# Side-chain replacements in a minibinder against a lactose-specific EIIA protein

The starting design was an 82-residue minibinder that laid two helices against its target, the lactose-specific EIIA component of the phosphotransferase system (PTS) from Coriobacteriaceae.

Target sequence: MDKEAVQMMSFQLVAHVGEATAHFTEAIKFAREGDFEAVDREIKAGDAEIIEAHNSQTDLLRCEVTGEEIEFSLLLVHAQDHLMTTIVFERVAKELIEVYRELREVRDAK

Starting binder sequence: DELRERDEAIFIQAAILQYILYRSRARRARRRGDREEVEAAKEFAIYQILKYAYMFKLLYGDEAERVVRVAARLVRRIREDR

Here is the predicted structure of the unmutated complex.
């Protein structure tokens, strides 16, 4: 796999991760506003982007099986790091969303 | 459980990919006789694999055992690679 192909795949991976991050960020904002239907839609959309990011990497595994060399690219490493950190961010976002949900339930019960 | 299984698969694949990238980089460096680049490739891949295992352990604690074991196996393979 040549350098341009690795970099193109890396850009696609970064794009999926960026979309996931944006969706999780919007989910937090909707939770603050009390729009939990929108929260659910944004989380689902972000999860779909995480899955696309994960699946985009499986094509690189074929190069190892076939013996094809992969050009080294810091962009690919950077893109993979973004995927890992976005998964951590998703966990934090979901915990924060539950805090907003519980606060609204307490307010509504008074 | 289902989220942990998803994340586990993602983190294991990430560690395996770092090992694959190491092999490609080191094989090329060996053909050039560049011993310094071979060692740099080993250090880099080991660092990345251990970082990913650590991140997964932060998320899942005691349930991270499989990821940690896979990472340890990959690190050993890199260290023993000629």
């Amino acid at each position: 796999m040549d350098k341009e192909a690795v970099q193109m795949m890396s850009f696609q991976l970064v794009a999926h991760v960026g979309e996931a991050t944006a969706h999780f960020t919007e989910a937090i904002k909707f939770a603050r506003e009390g729009d939990f239907e929108a929260v659910d839609r944004e989380i689902k959309a972000g999860d779909a982007e995480i899955i696309e990011a994960h699946n985009s990497q499986t094509d690189l595994l074929r190069c190892e099986v076939t013996g094809e060399e992969i050009e080294f690219s810091l962009l690919l490493v950077h893109a993979q790091d973004h995927l890992m950190t976005t998964i951590v961010f998703e966990r934090v976002a979901k915990e924060l969303i539950e805090v907003y949900r519980e606060l609204r339930e307490v307010r509504d019960a008074k | 459980d289902e989220l942990r299984e998803r994340d586990e698969a993602i983190f294991i694949q990430a560690a395996i990919l770092q090992y694959i990238l190491y092999r490609s980089r080191a094989r090329r460096a060996r053909r050039r006789g560049d011993r310094e680049e071979v060692e740099a490739a080993k250090e880099f891949a080991i660092y990345q694999i251990l970082k990913y295992a650590y991140m997964f352990k932060l998320l899942y604690g005691d349930e991270a055992e499989r990821v940690v074991r896979v990472a340890a196996r990959l690190v050993r393979r890199i260290r023993e690679d000629r």

All structures and binding effects described here were computed, not observed in experiments. Residues belong to the binder unless identified as the target's.

Helix 1 ran along the site, with R6 pairing with target D47 and E90 at one end and R28 with target E69 and E71 at the other. Between them, I10 lay against target H54, L83 and I87, L17 against target Q57 and L60, and L21 against target I70 and L76. Helix 2 directed Q48, K51 and Y52 toward target D81, while M55 and L59 covered target M84 and V88, respectively.

Each variant was built from, and compared with, the best design up to that point, called the parent sequence.

## 1. Q13E, A15S and S24N

The replacements Q13E, A15S and S24N, all in helix 1, together increased predicted affinity. Q13 had rested on target H54 and hydrogen-bonded to its backbone. E13 bonded to target H54, Q57 and T58 and reached target L61, suggesting that a carboxylate suited this cluster of hydrogen-bond donors.

Position 15 made no lasting target contact in either form. N24 kept the serine's bond to the backbone of target I70 and added contact with target E69, which R27 and R31 lost. Although the individual contributions could not be separated, all three replacements were carried forward.

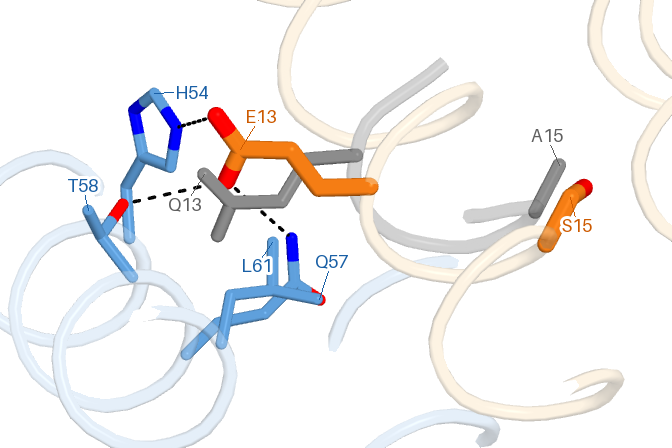
Q13E and A15S with target H54, Q57, T58 and L61, showing old side chains in gray, new ones in orange and target residues in blue. Only one of the repeated predictions is pictured each time, with dashes for its possible hydrogen bonds; some don't hold up in repeat predictions, and the text doesn't count them.

## 2. L3K and M55L

Combining L3K in helix 1 with M55L in helix 2 left predicted affinity about the same. L3 had only grazed target K94, whereas K3 formed salt bridges with target D47 and E90 but sat near that lysine's positive charge. L55 touched target M84 more lightly than methionine had. Gains and losses may have cancelled, and the parent sequence was kept.

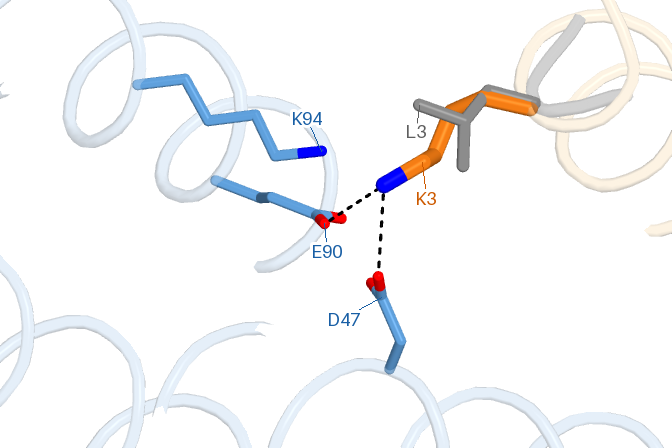
L3K with target D47, E90 and K94.

## 3. I10D

The helix 1 replacement I10D was predicted to be very harmful. Isoleucine had fitted against target H54, L83, M84 and I87. Aspartate hydrogen-bonded to target H54 but lost target L83 and M84, and E13 lost its own bond to the histidine. Placing a charge in this largely nonpolar patch probably cost more than the new bond returned.

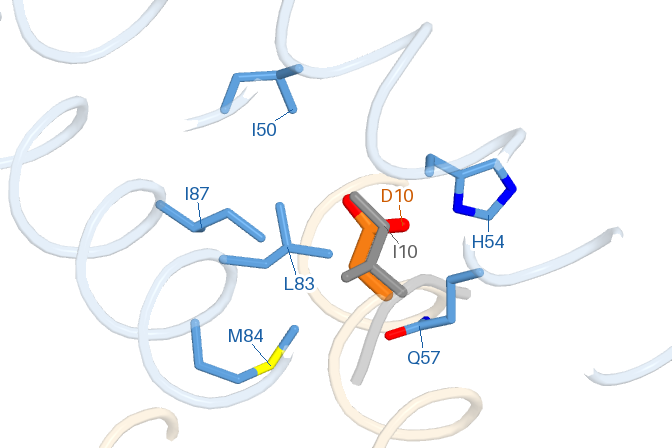
I10D with target H54, L83, M84 and I87.

## 4. I10T, R25Y and L59N

The variant with I10T, R25Y and L59N scored far below the parent sequence. T10 gained a hydrogen bond to target H54 but gave up target M84. Y25 still lay on target F72, and N59 preserved the leucine's contacts with target V88 and R91. Greater polarity at positions 10 and 59 was a plausible cause, but no single replacement could be blamed.

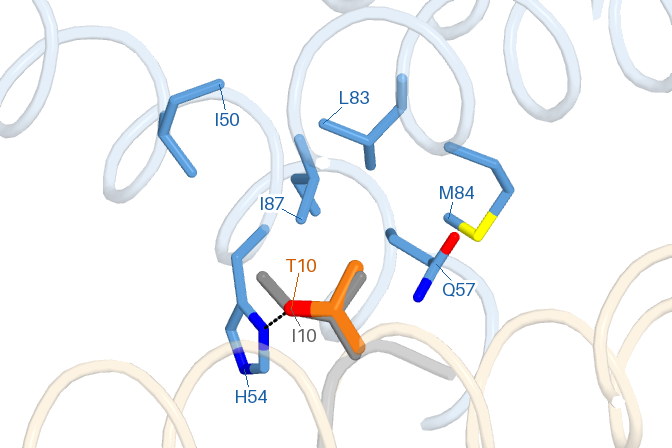
I10T with target H54, L83, M84 and I87.

## 5. A14S and L21Y

With A14S and L21Y in helix 1, the modelled interface deteriorated. S14 exchanged the alanine's contacts with target Q80 and M84 for a hydrogen bond to target Q57. Y21 kept target F72 and L76, added target I70 and V77, and bonded to target Q80, which L17 no longer touched. The ring's wider reach may have come at the expense of neighboring packing.

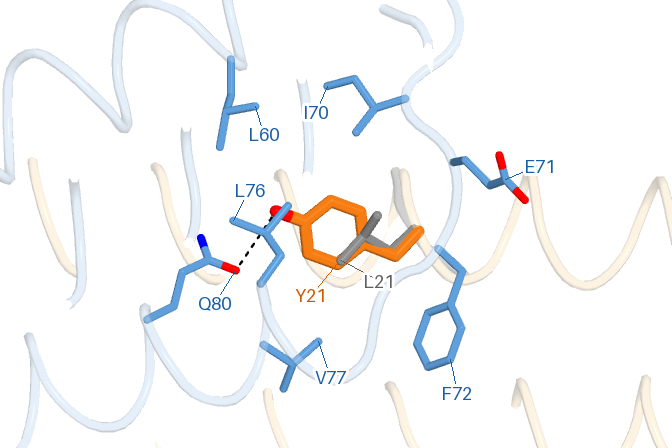
L21Y with target I70, F72, L76, V77 and Q80.

## 6. E13R

Predicted affinity decreased sharply with E13R. Arginine still hydrogen-bonded to target H54 but lacked the glutamate's bonds to target Q57 and T58 and its contact with target L61. The backbone bonds from I10 and A14 to the target also disappeared. A long hydrogen-bond donor apparently fitted poorly where a shorter acceptor had linked several partners.

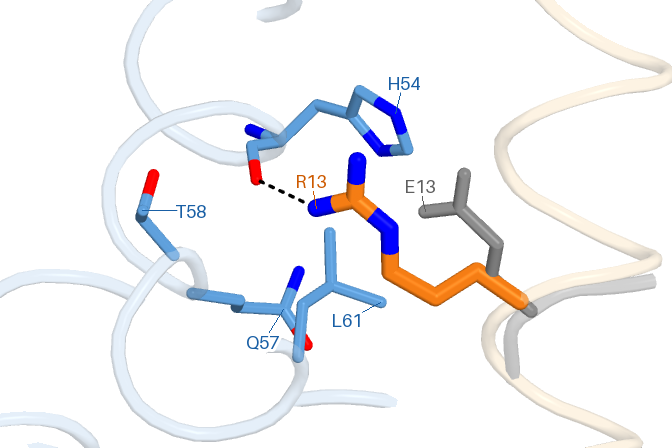
E13R with target H54, Q57, T58 and L61.

## 7. L59F

The helix 2 variant L59F came out behind in the prediction. Phenylalanine stayed against target V88 and R91 and extended to target V92, but the backbone hydrogen bond to target R91 was lost, as was the contact of I10 with target M84. The bulkier ring may have shifted the seating of the helices.

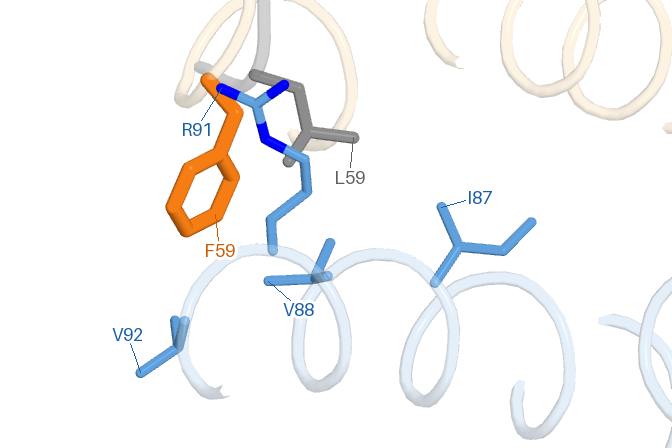
L59F with target V88, R91 and V92.

## 8. A14Q

A14Q was predicted to be harmless but offered no advantage, so it was not retained. Glutamine stayed on target M84 and traded a backbone bond to target Q80 for hydrogen bonds to target H54 and Q57. Meanwhile, I10 lost contacts with those same two residues. The position thus accepted a longer side chain, seemingly by redistributing interactions.

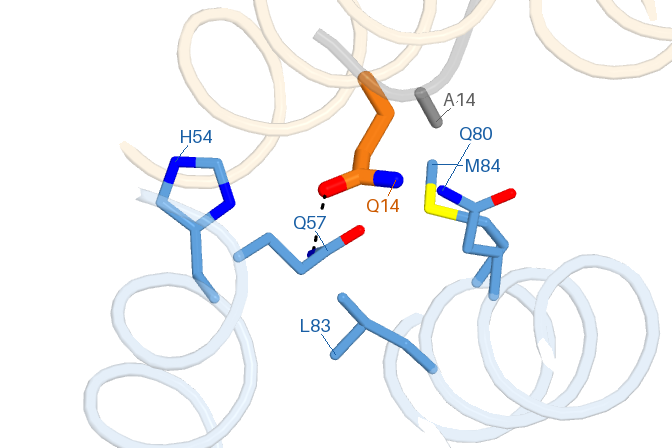
A14Q with target H54, Q57, Q80 and M84.

## 9. L3G, E13I and Y52F

Together, L3G, E13I and Y52F scored far below the parent sequence. The binder could not be placed reliably on the target, leaving no new contacts to interpret. On chemical grounds, isoleucine could not reproduce the polar bonds of E13, phenylalanine lacked the hydroxyl with which Y52 had engaged target D81, and glycine may have loosened the start of helix 1.

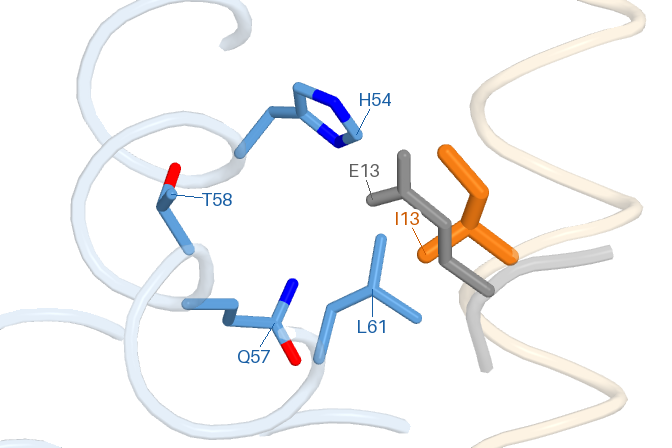
E13I with target H54, Q57, T58 and L61.

## 10. K51M

The helix 2 replacement K51M scored about level with the parent sequence, which was kept. Lysine had formed a salt bridge with target D81, whereas methionine hardly reached it. That bridge appeared to contribute little, perhaps because Q48 and Y52 also offered the aspartate polar partners.

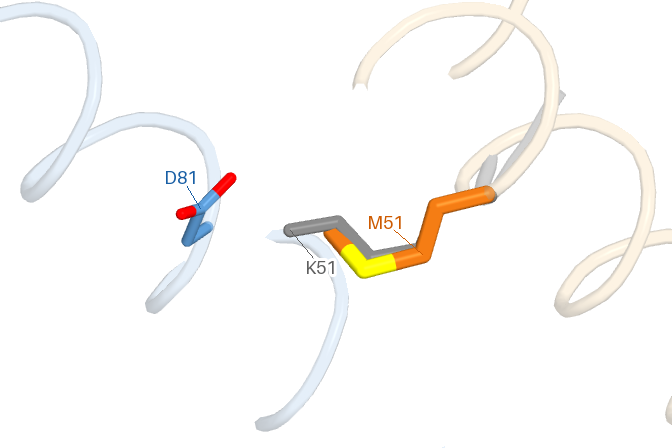
K51M with target D81.

## 11. A14Y and Q48I

The modelled interface deteriorated greatly with A14Y and Q48I. Tyrosine spread well beyond the alanine's footprint, reaching target Q57 and L83 and bonding to target H54, while I10 lost contacts with target H54 and Q57. In helix 2, I48 kept target V77 but lost the hydrogen bond to target D81. Crowding near I10, the missing bond, or both could have been responsible.

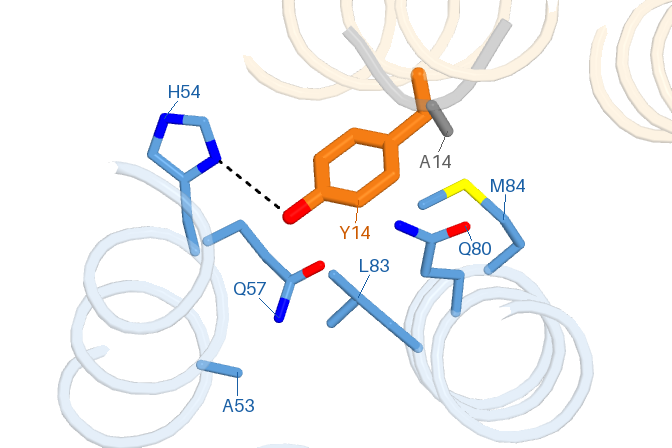
A14Y with target H54, Q57, Q80, L83 and M84.

## 12. L17F, R25P and L59I

Introducing L17F, R25P and L59I decreased predicted affinity. F17 retained target Q57, L60 and L61 but lost target Q80. I59 lacked the backbone bond to target R91, and E13 no longer bonded to target T58. P25 still met target F72, although proline, having no amide hydrogen, may have strained helix 1.

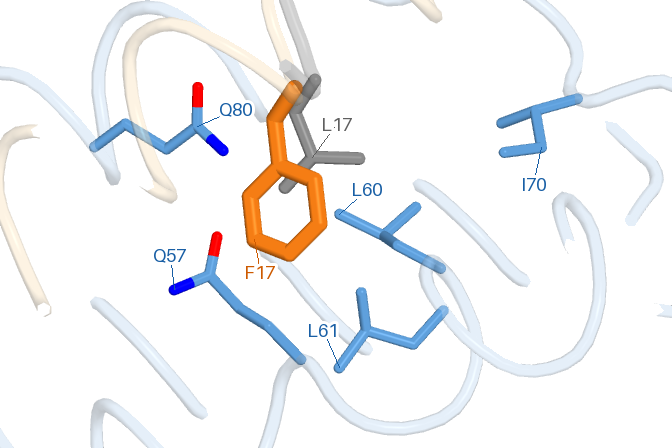
L17F with target Q57, L60, L61 and Q80.

## 13. I10V and L21I

The pair I10V and L21I came out behind in the prediction. Valine kept all the partners of I10, while I21 exchanged target L76 for target I70. Between these positions, A14 and L17 lost contact with target Q80. Since both replacements preserved nonpolar character, side-chain size or shape probably mattered as well.

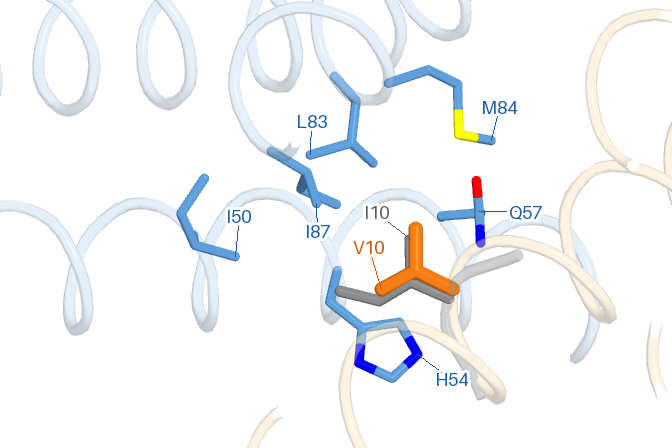
I10V with target H54, L83, M84 and I87.

## 14. D7A, L21P and R25P

The helix 1 replacements D7A, L21P and R25P were jointly predicted to be very harmful. Position 7 only skimmed target I87 before and after. P21 lost target F72 and L76, P25 nearly lost target F72, and R28 no longer paired with target E69. Two prolines a turn apart probably distorted the helix where it faced the target's loop.

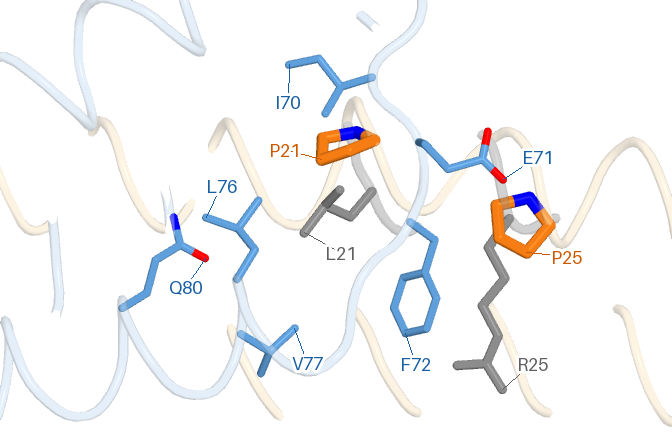
L21P and R25P with target I70, E71, F72 and L76.

## 15. I10T

On its own, I10T scored below the parent sequence. Threonine again bonded to target H54 and lost target M84, while E13 lost its bond to the histidine. As with aspartate, a polar contact seemed a poor exchange for nonpolar coverage. The setback was smaller than in variant 4, suggesting that R25Y, L59N or both had added to that loss.

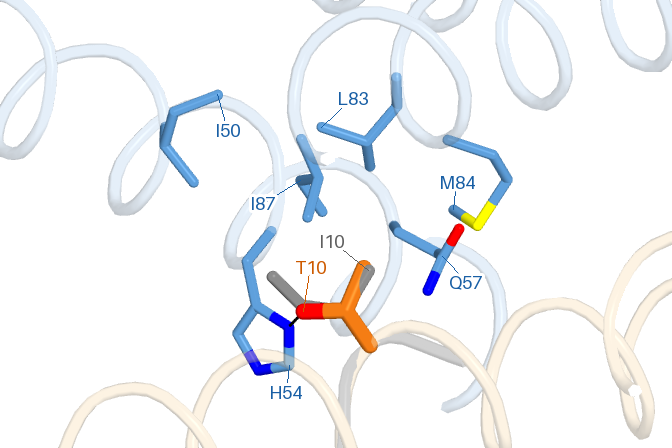
I10T with target H54, Q57, L83, M84 and I87.

## 16. A14H, Q48R and M55T

Predicted affinity decreased when A14H, Q48R and M55T were combined. H14 added contacts with target H54 and Q57, and R48 turned a hydrogen bond with target D81 into a salt bridge while also bonding to target Q80. However, T55 lost target M84, and I10 lost target L83 and M84. The polar gains apparently failed to repay the lost hydrophobic packing.

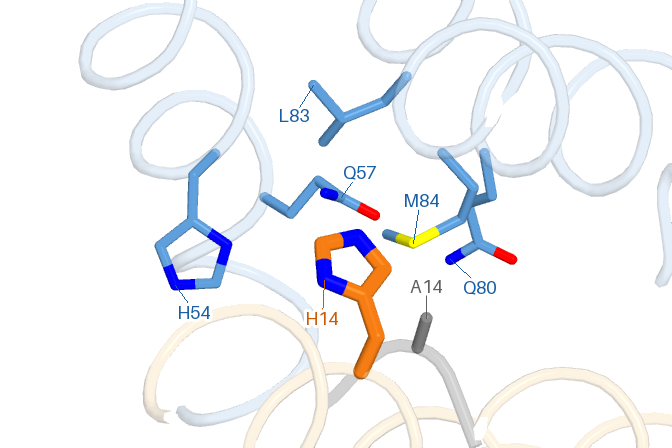
A14H with target H54, Q57, Q80 and M84.

## 17. L21M and R31E

The variant carrying L21M and R31E in helix 1 came out ahead in the prediction. Methionine kept the leucine's contacts with target F72 and L76 and added target V77, plausibly because its flexible chain could follow this nonpolar surface. Position 31 had no persistent target contact in either form, though an effect of its charge reversal could not be excluded. Both replacements entered the parent sequence.

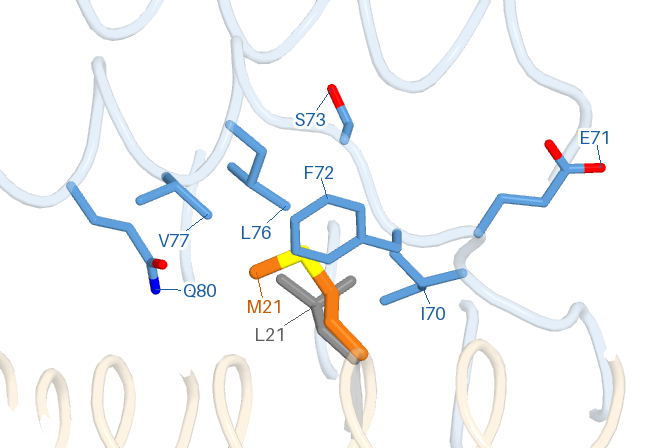
L21M with target F72, L76 and V77.

## 18. I20S and M21K

With I20S and M21K, predicted affinity decreased steeply. S20 still touched target E64. K21 formed a salt bridge with that glutamate and kept target L76, but left target F72 and V77, while A14 and L17 also lost contacts. The charge seemed to draw the side chain away from the nonpolar patch that methionine had covered.

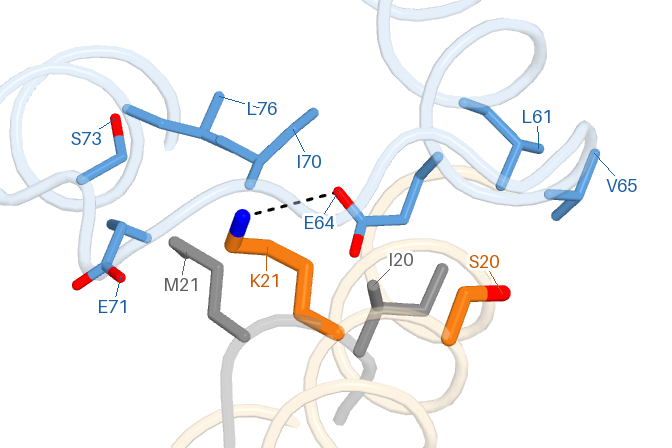
I20S and M21K with target L61, E64, I70 and L76.

## 19. Y52N

The helix 2 replacement Y52N was predicted to be helpful and was carried forward. Asparagine remained against target M84 but lacked the tyrosine's hydrogen bond to target D81. Elsewhere, M21 gained target S73 and F44 gained target L74. I10 and A14 lost target M84, and A14 rested against target Q80 instead of bonding to it. These mixed changes did not clearly explain the gain.

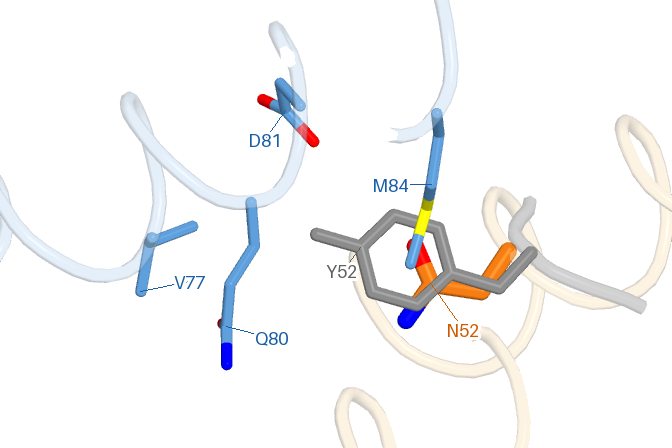
Y52N with target V77, Q80, D81 and M84.

## The final design and what the target favored

The best design carried Q13E, A15S, L21M, S24N, R31E and Y52N. It scored far above the starting design, and its interface was predicted with confidence.

Final binder sequence: DELRERDEAIFIEASILQYIMYRNRARRARERGDREEVEAAKEFAIYQILKNAYMFKLLYGDEAERVVRVAARLVRRIREDR

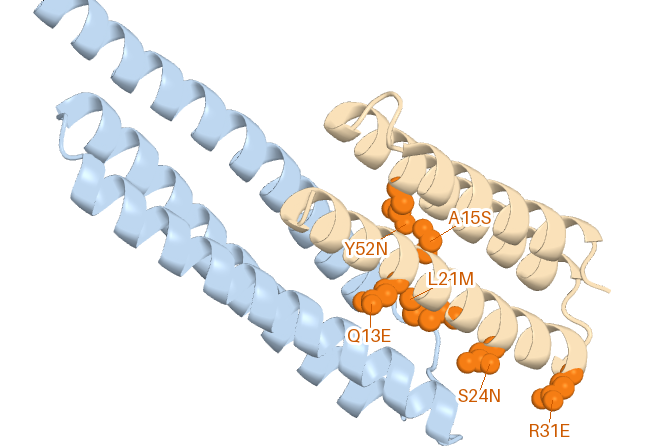
The final complex, with the target in pale blue, the binder in pale orange and side chains that differ from the start as orange spheres.

The predictions favored a nonpolar stripe along helix 1. It comprised isoleucine at position 10 against target H54, L83 and I87, leucine at 17 against target L60 and L61, and a flexible hydrophobic residue such as methionine at 21 against target F72 and L76. Beside it, they favored glutamate at 13 to accept hydrogen bonds near target H54 and T58. R6 and R28 paired with acidic target residues at either end, although neither was ever replaced.

On helix 2, the best model placed F44, M55 and L59 on nonpolar target side chains. Leucine was preferred to phenylalanine at 59 and asparagine to tyrosine at 52, while the salt bridge from K51 appeared dispensable when tested.

The predictions argued against polar residues at 10 and arginine at 13. Less certainly, because these came in combinations, they also disfavored lysine at 21, aromatic rings at 14 and prolines within helix 1. Overall, they favored keeping the target's nonpolar patches covered over trading that coverage for extra hydrogen bonds or salt bridges.